# Nanobody interface replacements against beta-D-galactosidase Rv1717

Target, beta-D-galactosidase Rv1717 from Actinomycetes: MKLTRASQAPRYVAPAHHEVSTMRLQGREAGRTERFWVGLSVYRPGGTAEPAPTREETVYVVLDGELVVTVDGAETVLGWLDSVHLAKGELRSIHNRTDRQALLLVTVAHPVAEVA

Starting nanobody: EVQLLESGGGEVQPGGSLRLSCAASGFSVSDNYMSWYRQAPGKQREWVSTISYDGEIYYAESVKGRFTISRDNAKNTLYLQMSSLRAEDTAVYYCAKWNRGLRPSSSSSYSSYYWGQGTLVTVKP

Computed backbone of the complex, before any changes:
């Protein structure tokens, strides 16, 4: 068992994110995990993740607030405890269109057969 | 006013090539995320390729190595060079501009993408 206290979770840099704070809860900078890592993204009002294909299979869960997730040009509004699964290579963007912060739990697979 | 006008579609033999164009107005293609999407009859719209304002280029796995996205900033035009075309590439192709969005609670006209009208590509069986 490895514990990460949220107040001590390491921050990381997420390229092409604006008004979003990102931290690892488990995996990567927060210690070794075998199959996936888990992060928390705090989207301030107007916070945005610019379009990019997912690097690996990804699950998003909204823990608080509301976020718009766009995949294949189709918008989906996620509220409290709504979740979405993205396969590897899906083009997505994320936007907080509200005047309140939103919390997004991010689970991402590790690369299979990673080539160093 | 954002406008996107696709052209260059047509009928082609398997293994053939086409170049699609998207003439843009009301914004600069070089300052934006620009994309190609396609929709075959009875199927969901599918992402094809994206070029970012800083020149990063992404392709869907199904078209990688066969399609090339590019832009001409002087003509304010987005291109898709398609080669090695197959029957599964038959679709209406759409040019799209990503809308970065606005501050919260202010816009009823906000949408994630602006879309062109589309241009049909038919690859003969």
């Amino acid at each position: 068992m490895k514990l990460t206290r949220a107040s001590q979770a390491p921050r990381y840099v997420a390229p092409a994110h604006h008004e979003v704070s990102t931290m690892r809860l488990q995996g990567r900078e927060a210690g070794r995990t075998e199959r996936f890592w888990v992060g928390l993204s705090v989207y301030r009002p107007g916070g945005t993740a610019e379009p990019a294909p997912t690097r690996e299979e990804t699950v998003y869960v909204v823990l608080d607030g509301e976020l718009v997730v766009t995949v294949d040009g189709a918008e989906t509004v996620l509220g409290w405890l709504d979740s979405v699964h993205l396969a590897k290579g899906e083009l997505r963007s994320i936007h907080n269109r509200t005047d309140r912060q939103a919390l997004l739990l991010v689970t991402v697979a590790h690369p299979v057969a990673e080539v160093a | 006013e954002v406008q996107l006008l696709e052209s260059g579609g047509g009928e082609v033999q398997p293994g053939g090539s086409l170049r699609l164009s998207c003439a843009a107005s009301g914004f600069s293609v070089s300052d934006n995320y620009m994309s190609w999407y396609r929709q075959a009859p009875g199927k969901q719209r599918e992402w094809v390729s994206t070029i970012s304002y800083d020149g990063e280029i992404y392709y869907a796995e199904s078209v990688k190595g066969r399609f090339t996205i590019s832009r001409d900033n002087a003509k304010n035009t987005l291109y898709l060079q398609m080669s090695s075309l197959r029957a599964e590439d038959t679709a209406v192709y759409y040019c799209a501009k990503w809308n970065r969005g606005l501050r919260p609670s202010s816009s009823s006209s906000y949408s994630s993408y602006y879309w062109g009208q589309g241009t049909l590509v038919t690859v003969k069986p």

The site spans target strands and loops. Binder Y33, Y53, W98 and R100 surround target E50, framework residues meet target D72 and G73, and CDR3 reaches target T70, E75 and R97. Numbering is sequential along each chain. All structures, and all gains, losses and ties described here, are computed rather than measured.

## CDR2 and the CDR3 loop

The first candidate changes Y to W at position 58 in CDR2, and the modelled interaction gets much weaker. Binder Y58 rests against target P53, whereas the variant has no reliable placement from which to explain the loss.

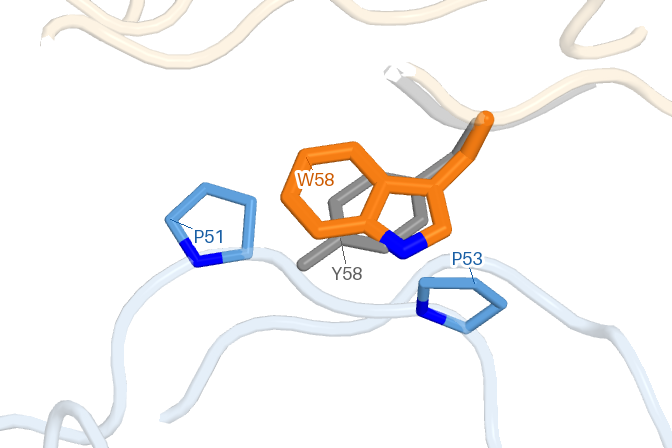
Y to W at position 58, overlaid on the earlier pose, with the old side chain gray, the new one orange and target P51 and P53 blue. Dashes in these pictures mark polar contacts in a single prediction; the text goes by what most predictions agree on, which may be fewer bonds.

The next combines Y to W at position 58 with two CDR3 replacements, P to Y at position 104 and Y to K at position 110. The modelled interaction strengthens, and all three carry forward. The larger W58 ring covers target A52, P53 and L91, Y104 lies against target P45, T98 and D99, and the K110 backbone hydrogen-bonds to target R97. Since W58 alone is unfavorable, its effect apparently depends on its companions.

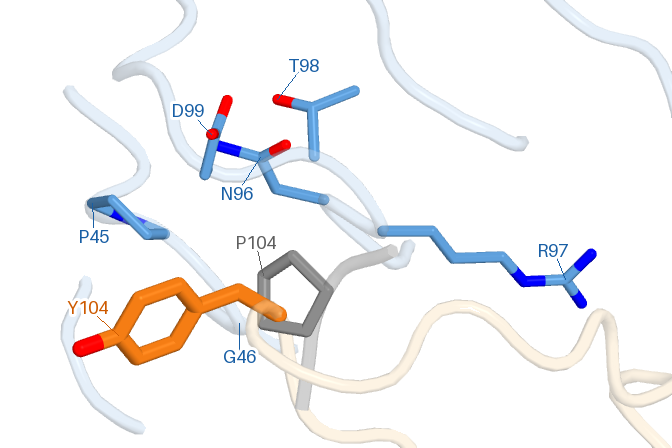
P to Y at position 104, beside target P45, R97, T98 and D99.

Changing Y to T at position 53 in CDR2 and L to A at position 102 in CDR3 gives a stronger modelled interaction, and both are kept. T53 gives up a hydrogen bond to target E50, while A102 touches target H95 but no longer R97. Binder W98 gains contact with target A49, and R100 with target H18 and T48. Smaller side chains may let the loop settle closer, though neither replacement is tested alone.

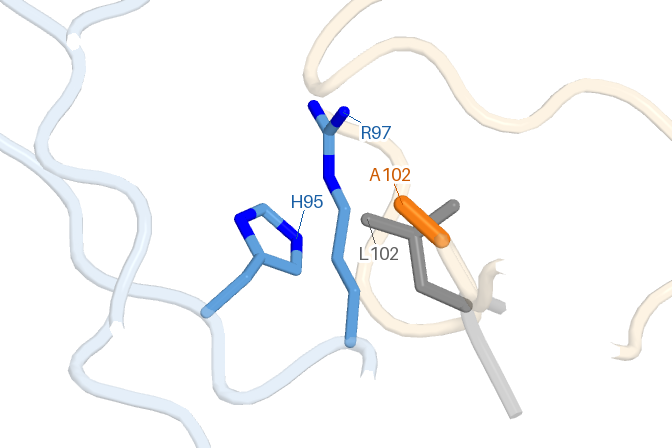
L to A at position 102, with target H95 and R97.

With W to Y at position 58, A to I at position 102 and Y to P at position 104, the modelled interaction becomes much weaker. In the best design so far, Y104 hydrogen-bonds to target E66 and pairs backbones with target R97. Proline, lacking a hydroxyl and a backbone NH, makes neither bond. Y58 loses target A52, I102 loses target H95, and binder R103 loses its salt bridge to target D99.

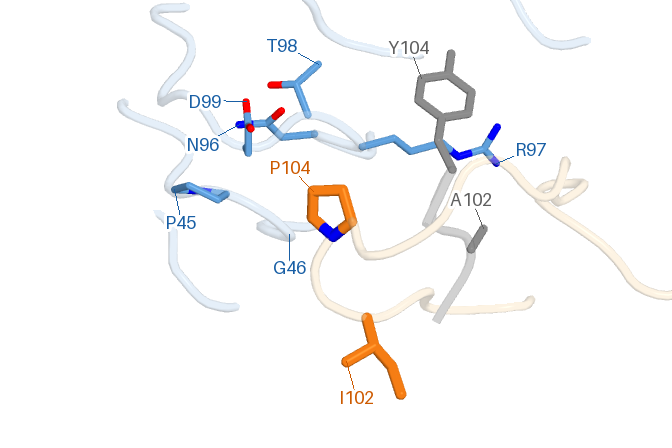
Y to P at position 104 and A to I at position 102 near target G46, R97 and D99, with the old binder overlaid on the new pose.

## CDR1 and the far end of CDR3

Replacing Y with D at position 33 in CDR1 and Y with W at position 113 in CDR3 greatly weakens the modelled interaction. Y33 normally hydrogen-bonds to target E50, and Y113 lies against target T70. The variant cannot be placed confidently, so repulsion between acids and crowding by tryptophan remain only possibilities.

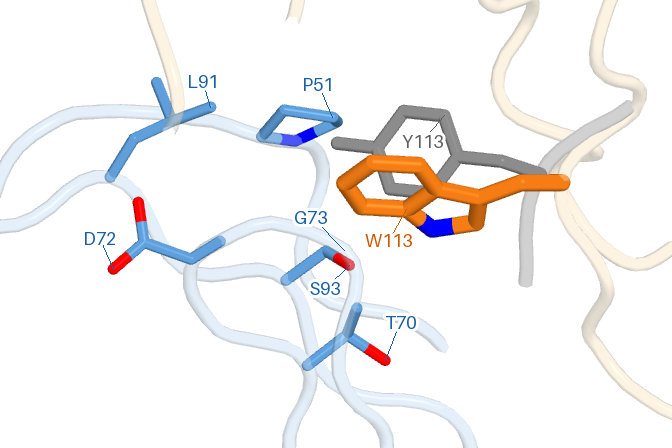
Y to W at position 113, overlaid on the earlier pose near target T70, D72 and G73.

A single CDR3 replacement, S to M at position 111, makes the modelled interaction weaker. Either side chain only grazes target E75 and R97. Elsewhere, binder R100 and Y104 gain contacts while W98 and A102 lose some, suggesting that methionine rearranges the loop without adding useful packing itself.

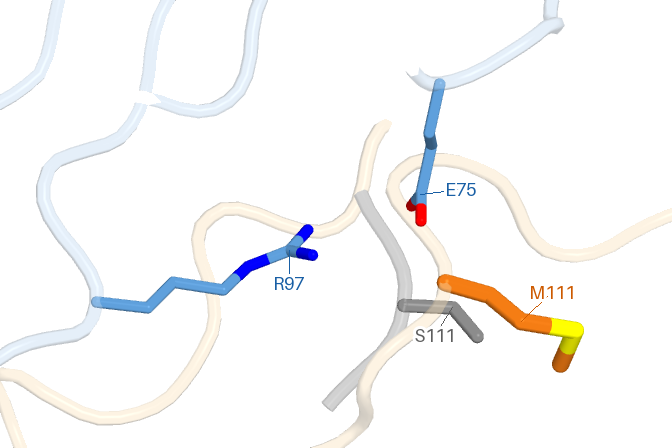
S to M at position 111, with target E75 and R97.

## The patches around target P53 and D99

The next candidate carries W to Y at position 58, A to L at position 102 and Y to P at position 104. Its modelled interaction is much weaker. Y58 and L102 lose contact with target A52 and H95, respectively. P104 still touches target R97 through D99 but lacks the tyrosine's hydrogen bonds, and binder R103 loses its salt bridge.

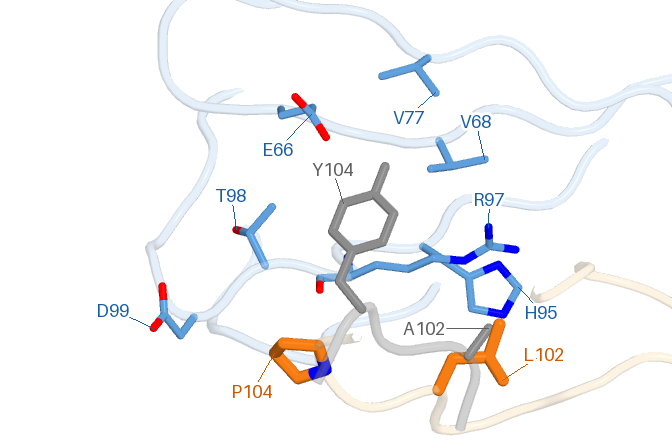
Y to P at position 104 and A to L at position 102, with target E66, H95, R97 and D99.

Changing R to H at position 103 in CDR3 leaves the modelled interaction about the same, and R103 stays. Histidine trades the salt bridge with target D99 for hydrogen bonds to that residue and to the backbone of target R97 and T98. These polar contacts plausibly compensate.

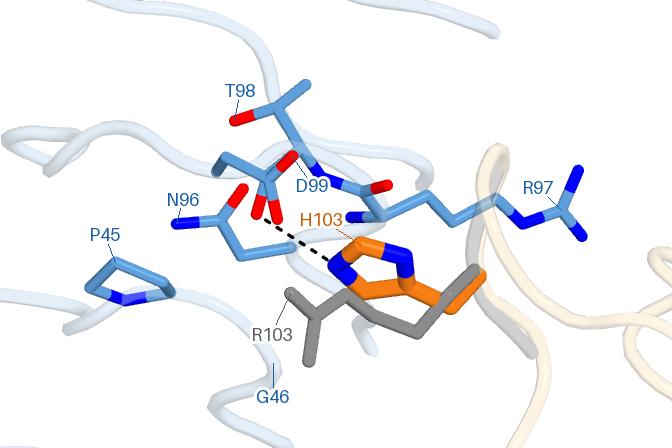
R to H at position 103, with target G46, R97, T98 and D99.

Together, W to Y at position 58 and A to L at position 102 weaken the modelled interaction. Their packing against target A52 and H95 disappears, and binder Y104 loses target E66. The decline is smaller than when P104 accompanies the same pair, which supports tyrosine over proline there.

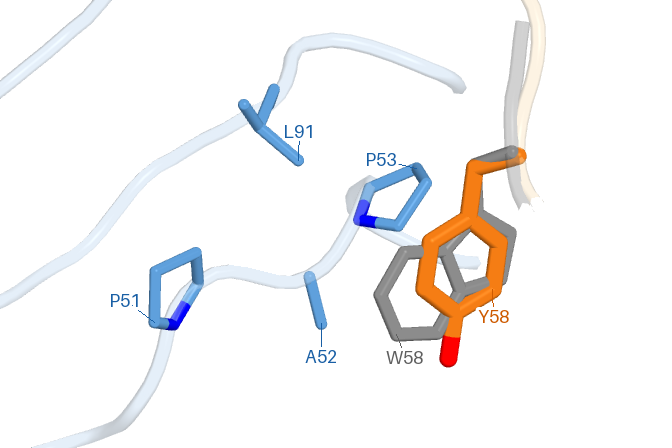
W to Y at position 58, with target P51, A52, P53 and L91.

## The surface from target E66 to E75

For Y to S at position 104 with Y to A at position 113, the modelled interaction is far weaker. No dependable pose emerges. Both replacements remove aromatic rings, one from target E66, R97 and T98 and the other from target T70, so lost packing is a likely cause.

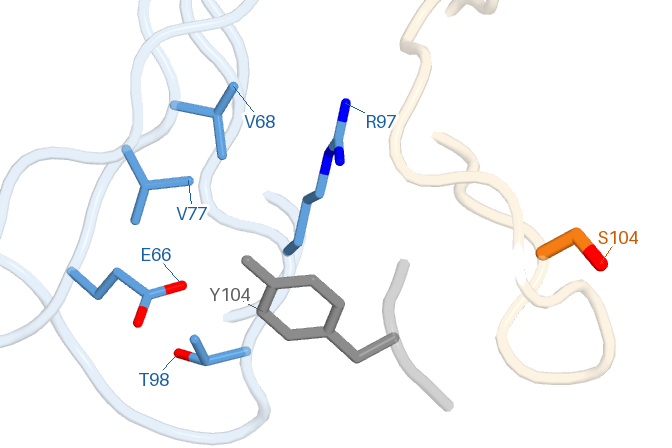
Y to S at position 104, overlaid on the earlier pose near target E66, R97 and T98.

Pairing Y to R at position 104 with S to R at position 112 in CDR3 sharply weakens the modelled interaction. The small S112 hydrogen-bonds to target T70, E75 and R97. Arginines could crowd this network or repel target R97, but the variant's placement is too uncertain to tell.

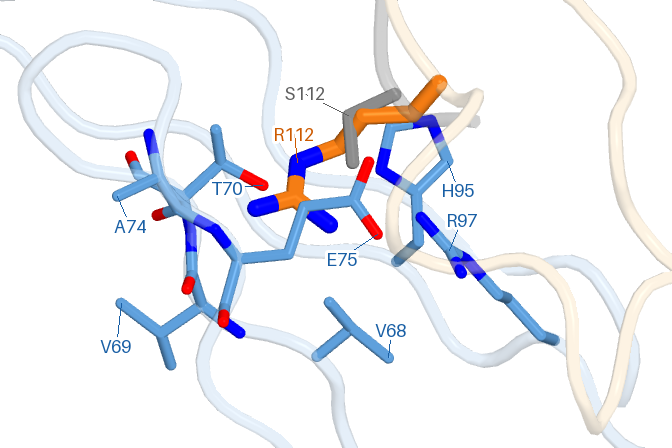
S to R at position 112, overlaid on the earlier pose near target T70, E75 and R97.

## The regions around target E50 and R97

Another candidate combines T to S at position 50 in CDR2, A to T at position 102 and S to K at position 111. A much weaker modelled interaction results. S50 and K111 make no lasting contact, and T102 only brushes target H95. The binder shifts: T53 hydrogen-bonds to target E50 in place of Y33, and framework Y37 leaves target D72 and G73. Lightly contacting positions may therefore help set the orientation.

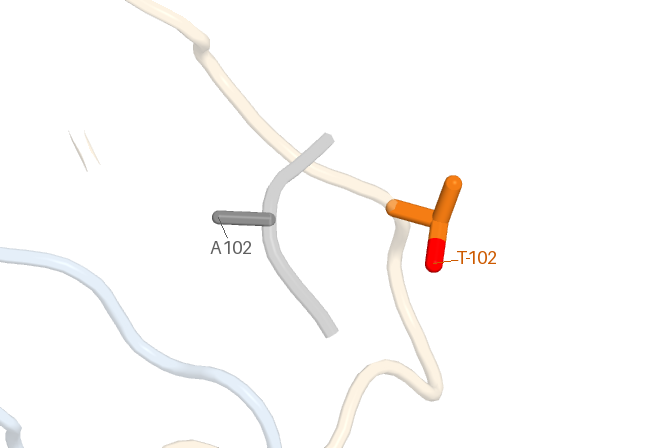
A to T at position 102, with the old binder overlaid on the new pose and no target residue close enough to draw.

With Y to F at position 33, R to M at position 100 in CDR3 and S to D at position 111, the modelled interaction weakens greatly. No reliable pose is found. F33 lacks the hydroxyl and M100 the positive charge that suit target E50, a plausible explanation, although D111 may also contribute.

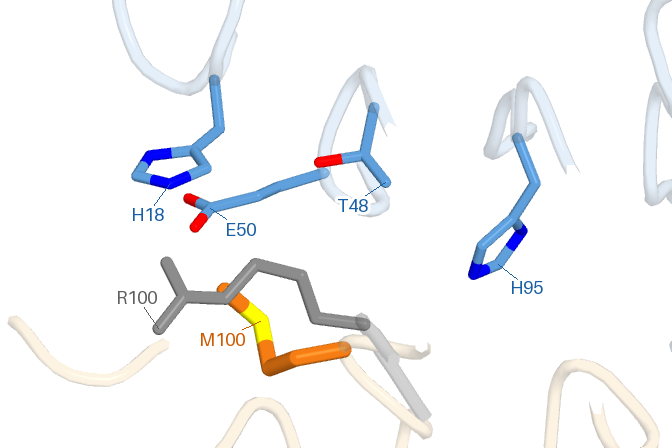
R to M at position 100, overlaid on the earlier pose near target H18, T48, E50 and H95.

Changing K to R at position 110 makes the modelled interaction stronger, and the replacement is kept. Both residues hydrogen-bond through their backbone to target R97, so the contacts do not explain the gain.

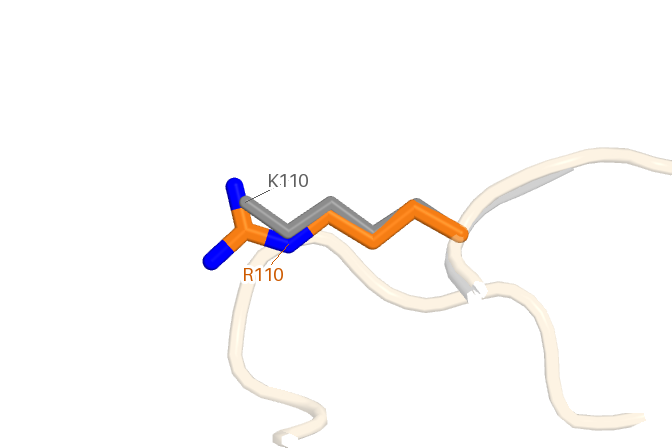
K to R at position 110, with no target residue close enough to draw.

Combining W to Y at position 58, Y to S at position 104 and R to K at position 110 yields a much weaker modelled interaction. Y58 loses target A52, and S104 merely grazes target R97, without the tyrosine's hydrogen bonds. K110 keeps its backbone bond but reverses the preceding favorable replacement.

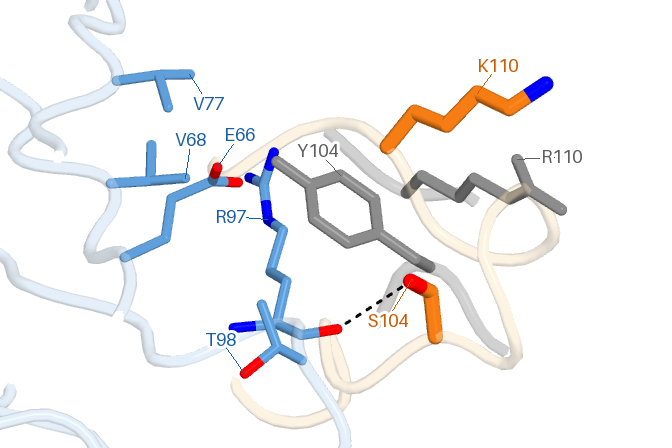
Y to S at position 104 and R to K at position 110, with target E66, R97 and T98.

## The whole interface

The best design overall carries T53, W58, A102, Y104 and R110. Its modelled interaction is much stronger than that of the starting nanobody, and its interface is predicted with confidence.

Final sequence: EVQLLESGGGEVQPGGSLRLSCAASGFSVSDNYMSWYRQAPGKQREWVSTISTDGEIWYAESVKGRFTISRDNAKNTLYLQMSSLRAEDTAVYYCAKWNRGARYSSSSSRSSYYWGQGTLVTVKP

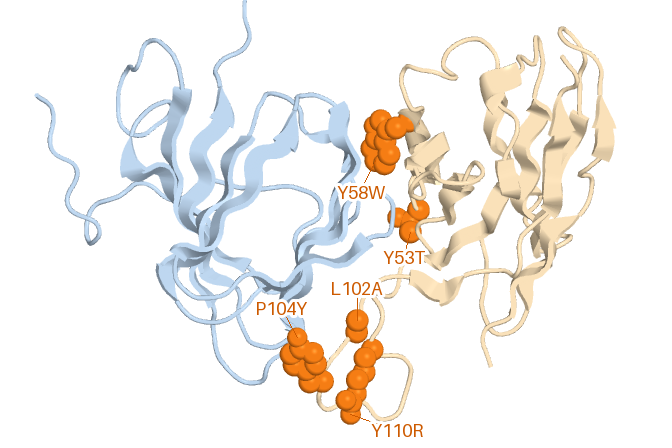
The final complex, with the target pale blue, the binder pale orange and side chains that differ from the start as orange spheres.

The predictions favor a hydrogen-bond donor and a positive charge facing target E50, supplied by binder Y33 and R100, beside the broad aromatic contact of W98. Around target R97, they favor binder Y104 for packing and hydrogen bonding, a small polar S112, and arginine over lysine at position 110. Position 103 accepts arginine or histidine opposite target D99. Binder Y37, W47, Y113 and W115 cover target T70, D72 and G73.

W58 and the small T53 and A102 are favored in combination, and most of these preferences rest on grouped replacements. The predictions argue against introducing W58 alone, placing methionine at position 111, or adopting combinations that enlarge positions 102 or 112, remove the Y104 ring, or strip the polar groups from Y33 and R100.